# Fitting an antibody Fv to a helical face of hemerythrin

An antibody that binds this site on hemerythrin from Acidobacteriota has to cover a mostly helical surface where charged, polar and hydrophobic side chains lie close together. Covering a charge strips away its water, which is costly unless the binder supplies a partner, while hydrophobic groups need a close fit without crowding. The binder's loops have to meet both demands at once.

Target sequence: MALITWDARLETGHPTIDEQHKALIDAYNALHYAMKQGKGKDELHKVLSFLADYTVSHFRMEEDLMAAHAYAGAQRHKELHADLVAKVTDLVHKLNSGQAMLTLQVMDFLEGWLVEHIQGEDYRLAQALRA

Starting Fv: VH: QVQLQQSAAELARPGASVKMSCKASGYNFTIHKMHWIKQRPGQGLEWIGYIRPGLGRIEYNQKFRDKTTLTADKSSSTAYMQLSSLTSEDSAVYYCARYASFFDNSSYWGQGTLVTVSA VL: QAVVTQESALTTSPGETVTLTCRSSTGAVGDDNYANWVQEKPDHLFTGLIGGDLNRVPGVPARFSGSLIGDKAALTITGAQTEDEAIYFCALSSLDDWVFGGGTKLTVL

All structures and binding outcomes here are computed, and none has been tested by experiment. HC and LC mark residues of the binder's heavy and light chains, numbered sequentially along each chain and not by an antibody scheme. Residues without either prefix belong to the target.

## 1. HC p.Thr30Leu

HC Thr30, in CDR-H1, rests against the target's Glu116. This substitution replaces its small, hydroxyl-bearing side chain with a larger hydrocarbon.

The variant is predicted to bind less tightly than the starting design, which is kept. No reliable pose emerges, so the leucine's contacts are unknown. A plausible reading is that threonine's compact, uncharged but polar side chain suits the edge of a carboxylate better than leucine does.

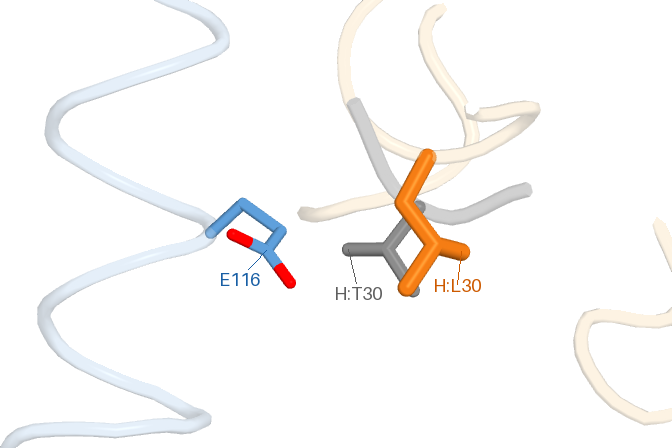
HC p.Thr30Leu is shown beside Glu116, with the old side chain in gray, the new one in orange and the target in blue. These views use one predicted model apiece and draw its polar contacts as dashes; only those that persist from model to model count as bonds in the text.

## 2. HC p.Leu55Trp

HC Leu55, in CDR-H2, lies against Arg9, Leu10 and Val115, and its backbone hydrogen-bonds to Arg9. Tryptophan keeps the position hydrophobic but is much bulkier.

In the prediction, HC p.Leu55Trp appears to impair binding, and the leucine stays. The variant's placement on the target is uncertain. The rigid indole may be too large for this patch, and making room for it could strain the backbone hydrogen bond.

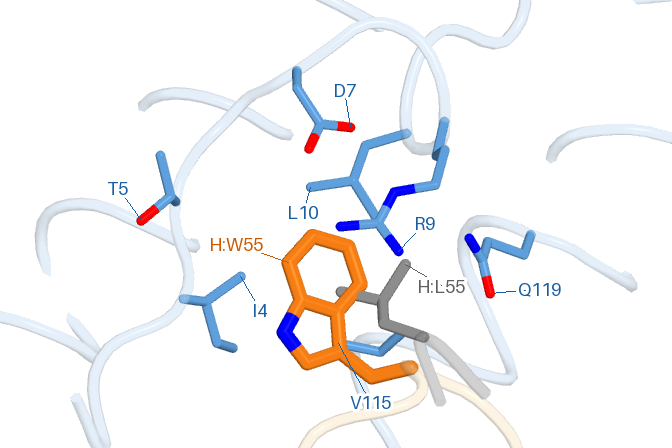
HC p.Leu55Trp is shown with nearby target residues, including Arg9, Leu10 and Val115.

## 3. HC p.Thr30Asp

Here HC Thr30, the neighbor of Glu116, becomes an aspartate, similar in size but negatively charged.

The substitution lowers the binder's predicted affinity and is dropped. There is no dependable pose to inspect, although repulsion between the two carboxylates is a likely cause. Since leucine also falls short, the position seems to prefer a side chain that is both small and neutral.

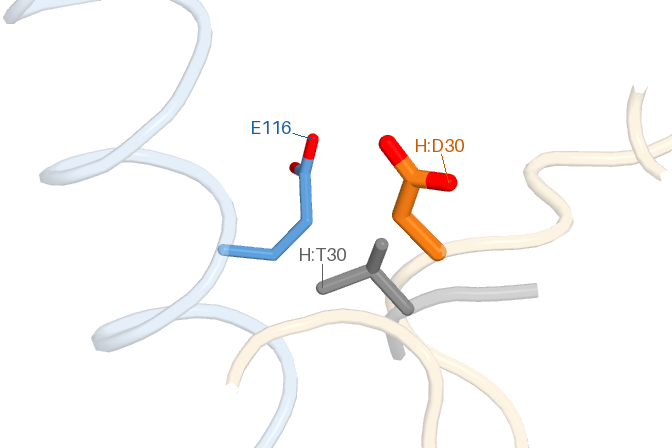
HC p.Thr30Asp is shown next to the target's Glu116.

## 4. HC p.Arg52Leu

HC Arg52, in CDR-H2, forms a salt bridge with Asp108, hydrogen-bonds to that residue's backbone, and lies along Glu111 and Gly112. Leucine offers a shorter, uncharged side chain.

What this variant does to predicted binding is reduce it sharply, so the starting design stands. The complex cannot be modelled with confidence. Leucine can provide neither the salt bridge nor the side-chain hydrogen bond, and it probably leaves this acidic stretch of helix short of partners.

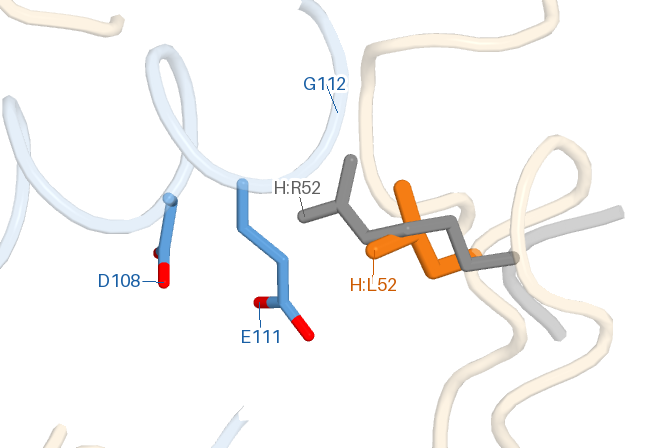
HC p.Arg52Leu is shown with Asp108, Glu111 and Gly112 of the target.

## 5. LC p.Gly52Lys

LC Gly52, in CDR-L2, only grazes Gln105. Lysine adds a long, positively charged side chain.

The variant is predicted to bind about as tightly as the starting design and is not adopted. The lysine makes no lasting contact with the target. It probably stays in solvent, where its charge contributes little, even with acidic residues elsewhere in the site.

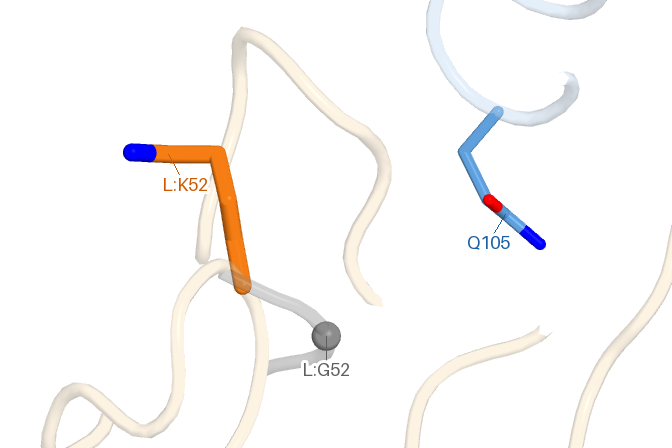
LC p.Gly52Lys is shown near the target's Gln105.

## 6. HC p.Phe103Asn

HC Phe103, in CDR-H3, presses against Lys87, Val106 and Phe109. The substitution trades its aromatic ring for a small amide.

HC p.Phe103Asn appears to improve modelled binding and becomes the best design so far. The asparagine hydrogen-bonds to Lys87 and still touches Lys87 and Phe109, but no longer Val106. Elsewhere, HC Ile31 reaches Phe109, the HC Ala100 backbone hydrogen-bonds to Gln105, and HC Phe102 meets Lys87. Packing is lost between HC Arg52 and Gly112 and between HC Phe102 and Gln105.

These shifts suggest that removing the ring from beside Lys87 lets the loops settle differently. The gain need not come from the asparagine's own hydrogen bond.

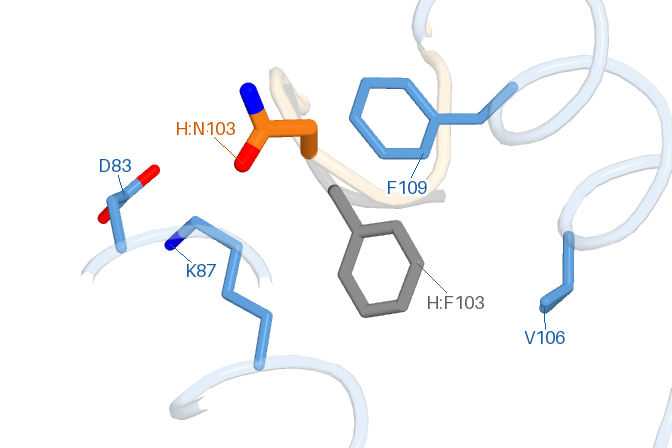
HC p.Phe103Asn is shown among Asp83, Lys87, Val106 and Phe109 of the target.

## 7. HC p.Gly54Ser

HC Gly54, in CDR-H2, lies just within reach of Val115 and Gln119. Serine gives it a small polar side chain.

The substitution decreases predicted affinity relative to the best design so far, and the glycine is retained. Serine has the same marginal contacts, while CDR-H1 loses packing: HC Asn28 against Glu116, and HC Ile31 against Phe109 and Trp113. Glycine permits backbone angles that other residues disfavor, so the serine may reshape this turn and disturb the neighboring loop.

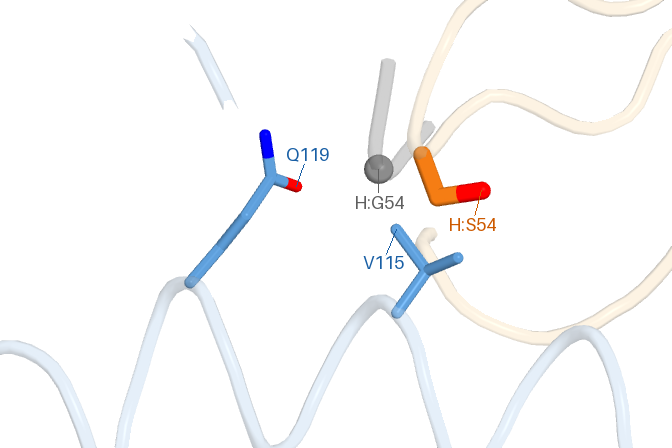
HC p.Gly54Ser is shown with the target's Val115 and Gln119.

## 8. HC p.Asn103Gly

HC Asn103 hydrogen-bonds to Lys87 and sits against both Lys87 and Phe109. Glycine removes the side chain altogether.

The predicted effect on binding is an improvement, and this variant takes over as the best design so far. The glycine scarcely touches Lys87, so the asparagine's hydrogen bond seems dispensable. Direct contacts do not explain the gain. Leaving Lys87 more room, or freeing the CDR-H3 backbone, may be worth more than the lost interactions.

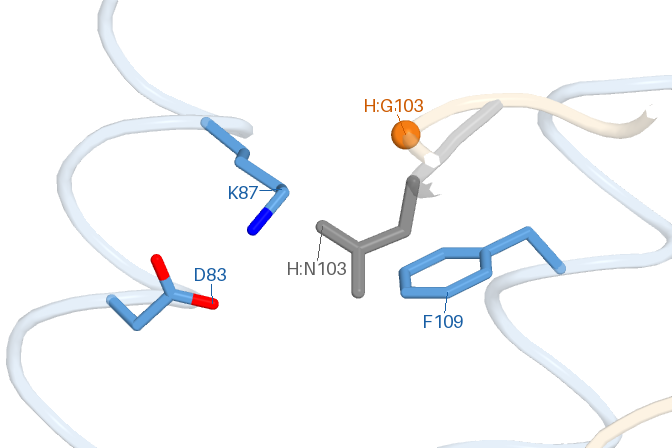
HC p.Asn103Gly is shown with Asp83, Lys87 and Phe109 of the target.

## 9. LC p.Leu95Asn

In the best design so far, LC Leu95 of CDR-L3 contacts His32, Lys36 and Leu104. Asparagine is roughly similar in shape but polar.

The variant is expected to bind about as tightly as that design, and the leucine is kept. Asparagine gives up the packing and hydrogen-bonds to Lys36. LC Asp31 also gains contact with Met101, while LC Tyr34 meets Thr103 and hydrogen-bonds to the Leu104 backbone. The new interactions seem to offset the hydrophobic loss without exceeding it.

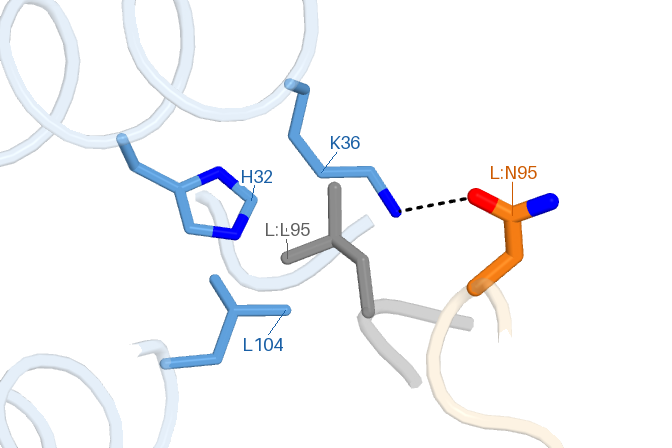
LC p.Leu95Asn is shown with the target's His32, Lys36 and Leu104.

## 10. HC p.Gly103Thr

HC Gly103 has only a glancing contact with Lys87. Threonine introduces a short side chain that branches next to the backbone.

HC p.Gly103Thr appears to weaken computed binding, so the glycine remains. The threonine restores packing against Lys87 and Phe109, yet the added contact brings no benefit. Like phenylalanine and asparagine, it may crowd Lys87, and its branching could also restrict the loop.

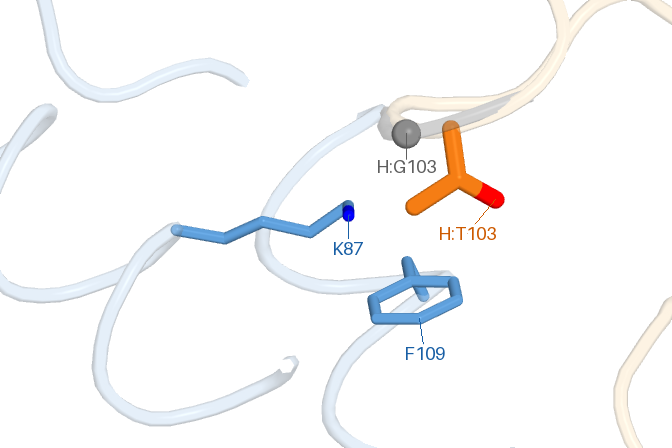
HC p.Gly103Thr is shown beside Lys87 and Phe109 of the target.

## 11. HC p.Lys33Ser

HC Lys33, in CDR-H1, lies against Asp108 and forms a salt bridge with it. Serine is neutral and much shorter.

The substitution causes a large drop in predicted affinity and is discarded. No trustworthy pose is found. Serine probably lacks both the reach and the charge to satisfy Asp108. Taken with the result at HC Arg52, this suggests that the aspartate needs both of its basic partners.

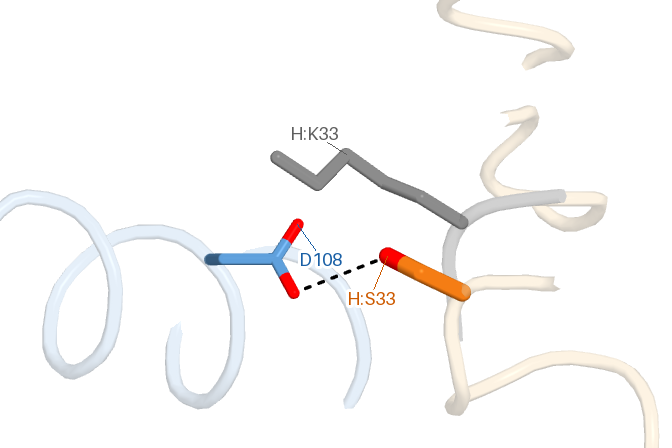
HC p.Lys33Ser is shown with the target's Asp108.

## 12. HC p.Gly54Ser

Serine again replaces HC Gly54, at the fringe of Val115 and Gln119, this time in the design carrying HC Gly103.

Relative to the best design so far, the variant greatly reduces predicted binding and is set aside. The serine still only brushes Val115 and Gln119. HC Asn28 loses its hydrogen bond and packing with Glu116, and the framework residue HC Lys74 loses its hydrogen bond to Gln119, although LC Tyr34 gains contact with Thr103. In both backgrounds the losses occur away from the substituted residue, consistent with a change in loop shape or seating.

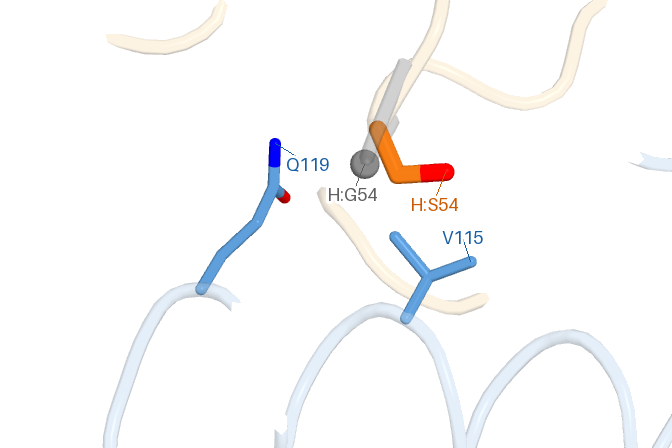
HC p.Gly54Ser, in the HC Gly103 background, is shown near Val115 and Gln119.

## 13. HC p.Gly54Leu

HC Gly54, with its faint contacts to Val115 and Gln119, now becomes leucine, a longer and hydrophobic residue.

This variant is predicted to bind less tightly than the best design so far and is not carried forward. Leucine does pack against Glu111 and Val115, and HC Phe102 regains Gln105. However, HC Asn28 and HC Thr30 lose their packing on Glu116, and HC Ile31 loses Phe109. Polar and hydrophobic replacements both loosen CDR-H1, which suggests that having any side chain here is the difficulty.

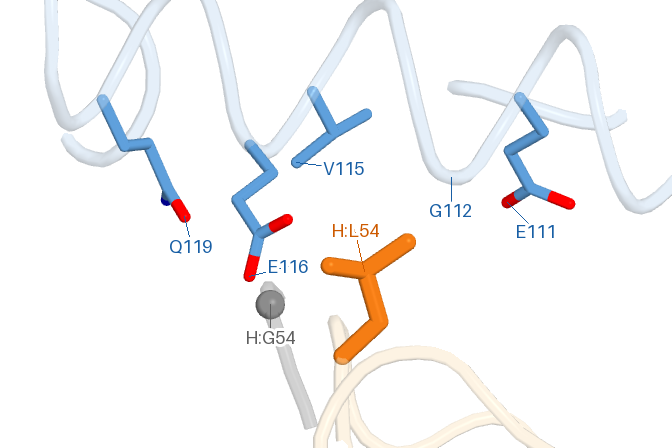
HC p.Gly54Leu is shown along the target helix bearing Glu111, Gly112, Val115, Glu116 and Gln119.

## 14. HC p.Gly103Glu

HC Gly103, barely in contact with Lys87, is exchanged for a flexible, negatively charged glutamate.

HC p.Gly103Glu appears to have essentially no effect on predicted binding, and the glycine is kept. The glutamate lies against Phe109 and forms no salt bridge with Lys87. Its acceptance shows that size alone does not explain this position. Phenylalanine, asparagine and threonine all pack against Lys87 and trail glycine, whereas glutamate does neither, so leaving that lysine uncrowded may be what matters.

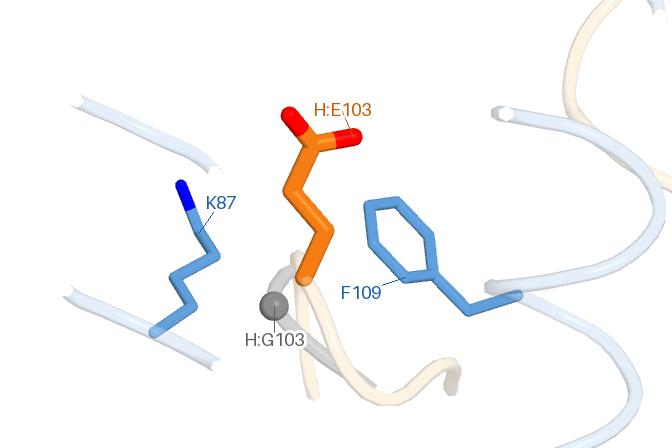
HC p.Gly103Glu is shown with the target's Lys87 and Phe109.

## 15. LC p.Trp98Ser

LC Trp98, in CDR-L3, has no persistent contact with the target. Serine replaces its large ring system with a small polar group.

The substitution increases the binder's predicted affinity and is carried forward. Serine makes no steady target contact either, but the interface shifts. Packing appears between HC Arg52 and Gly112, HC Phe102 and Gln105, and LC Leu95 and Met107. HC Ile31 loses Phe109, HC Arg52 loses its packing on Asp108, and the HC Ala100 backbone loses its hydrogen bond to Gln105.

This exchange does not clearly account for the gain. The end of CDR-L3 usually lies against the heavy chain, so a smaller residue may let the loops or the two domains adjust.

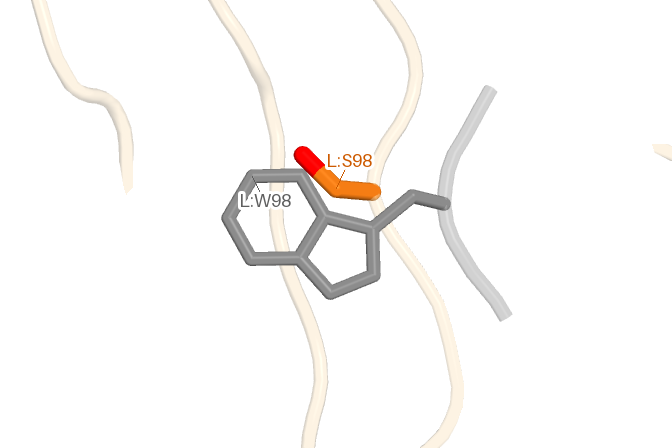
LC p.Trp98Ser is shown with no target residue close enough to be drawn.

## The resulting design

The best design overall is variant 15, which differs from the start by HC p.Phe103Gly + LC p.Trp98Ser. It is predicted to bind far better than the starting Fv, with moderate confidence in the modelled interface.

Final Fv: VH: QVQLQQSAAELARPGASVKMSCKASGYNFTIHKMHWIKQRPGQGLEWIGYIRPGLGRIEYNQKFRDKTTLTADKSSSTAYMQLSSLTSEDSAVYYCARYASFGDNSSYWGQGTLVTVSA VL: QAVVTQESALTTSPGETVTLTCRSSTGAVGDDNYANWVQEKPDHLFTGLIGGDLNRVPGVPARFSGSLIGDKAALTITGAQTEDEAIYFCALSSLDDSVFGGGTKLTVL

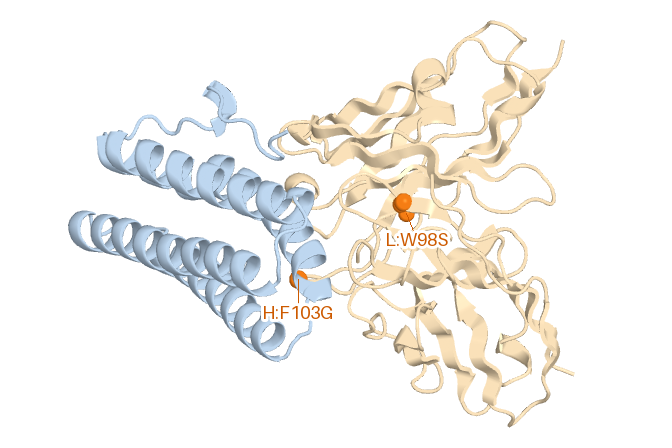
The whole final complex shows the target in pale blue, the binder in pale orange and the side chains that differ from the start as orange spheres.

## What this target asks of a binder

The predictions favor long, positively charged side chains facing the acidic helix. HC Lys33 and HC Arg52 both pair with Asp108, and a neutral replacement at either is very costly. HC Arg52 and HC Arg57 also pair with Glu111, though HC Arg57 is untested. A lysine at LC 52, where it finds no partner, adds nothing.

Around this charged center, the models favor a small, neutral, polar residue at HC 30 over leucine or aspartate, and leucine over tryptophan at HC 55, against Arg9, Leu10 and Val115. They favor glycine at HC 54, where added side chains cost CDR-H1 some of its contacts. LC 95 accepts either leucine or asparagine. In the final model, HC Asn28, HC Ile31, HC Phe102 and LC Tyr34 also carry the interface, but none has been varied.

Finally, the predictions favor glycine at HC 103, with glutamate about equal, and serine over tryptophan at LC 98. They argue against pressing a side chain from HC 103 onto Lys87, and against adding local contacts that unseat a neighboring loop.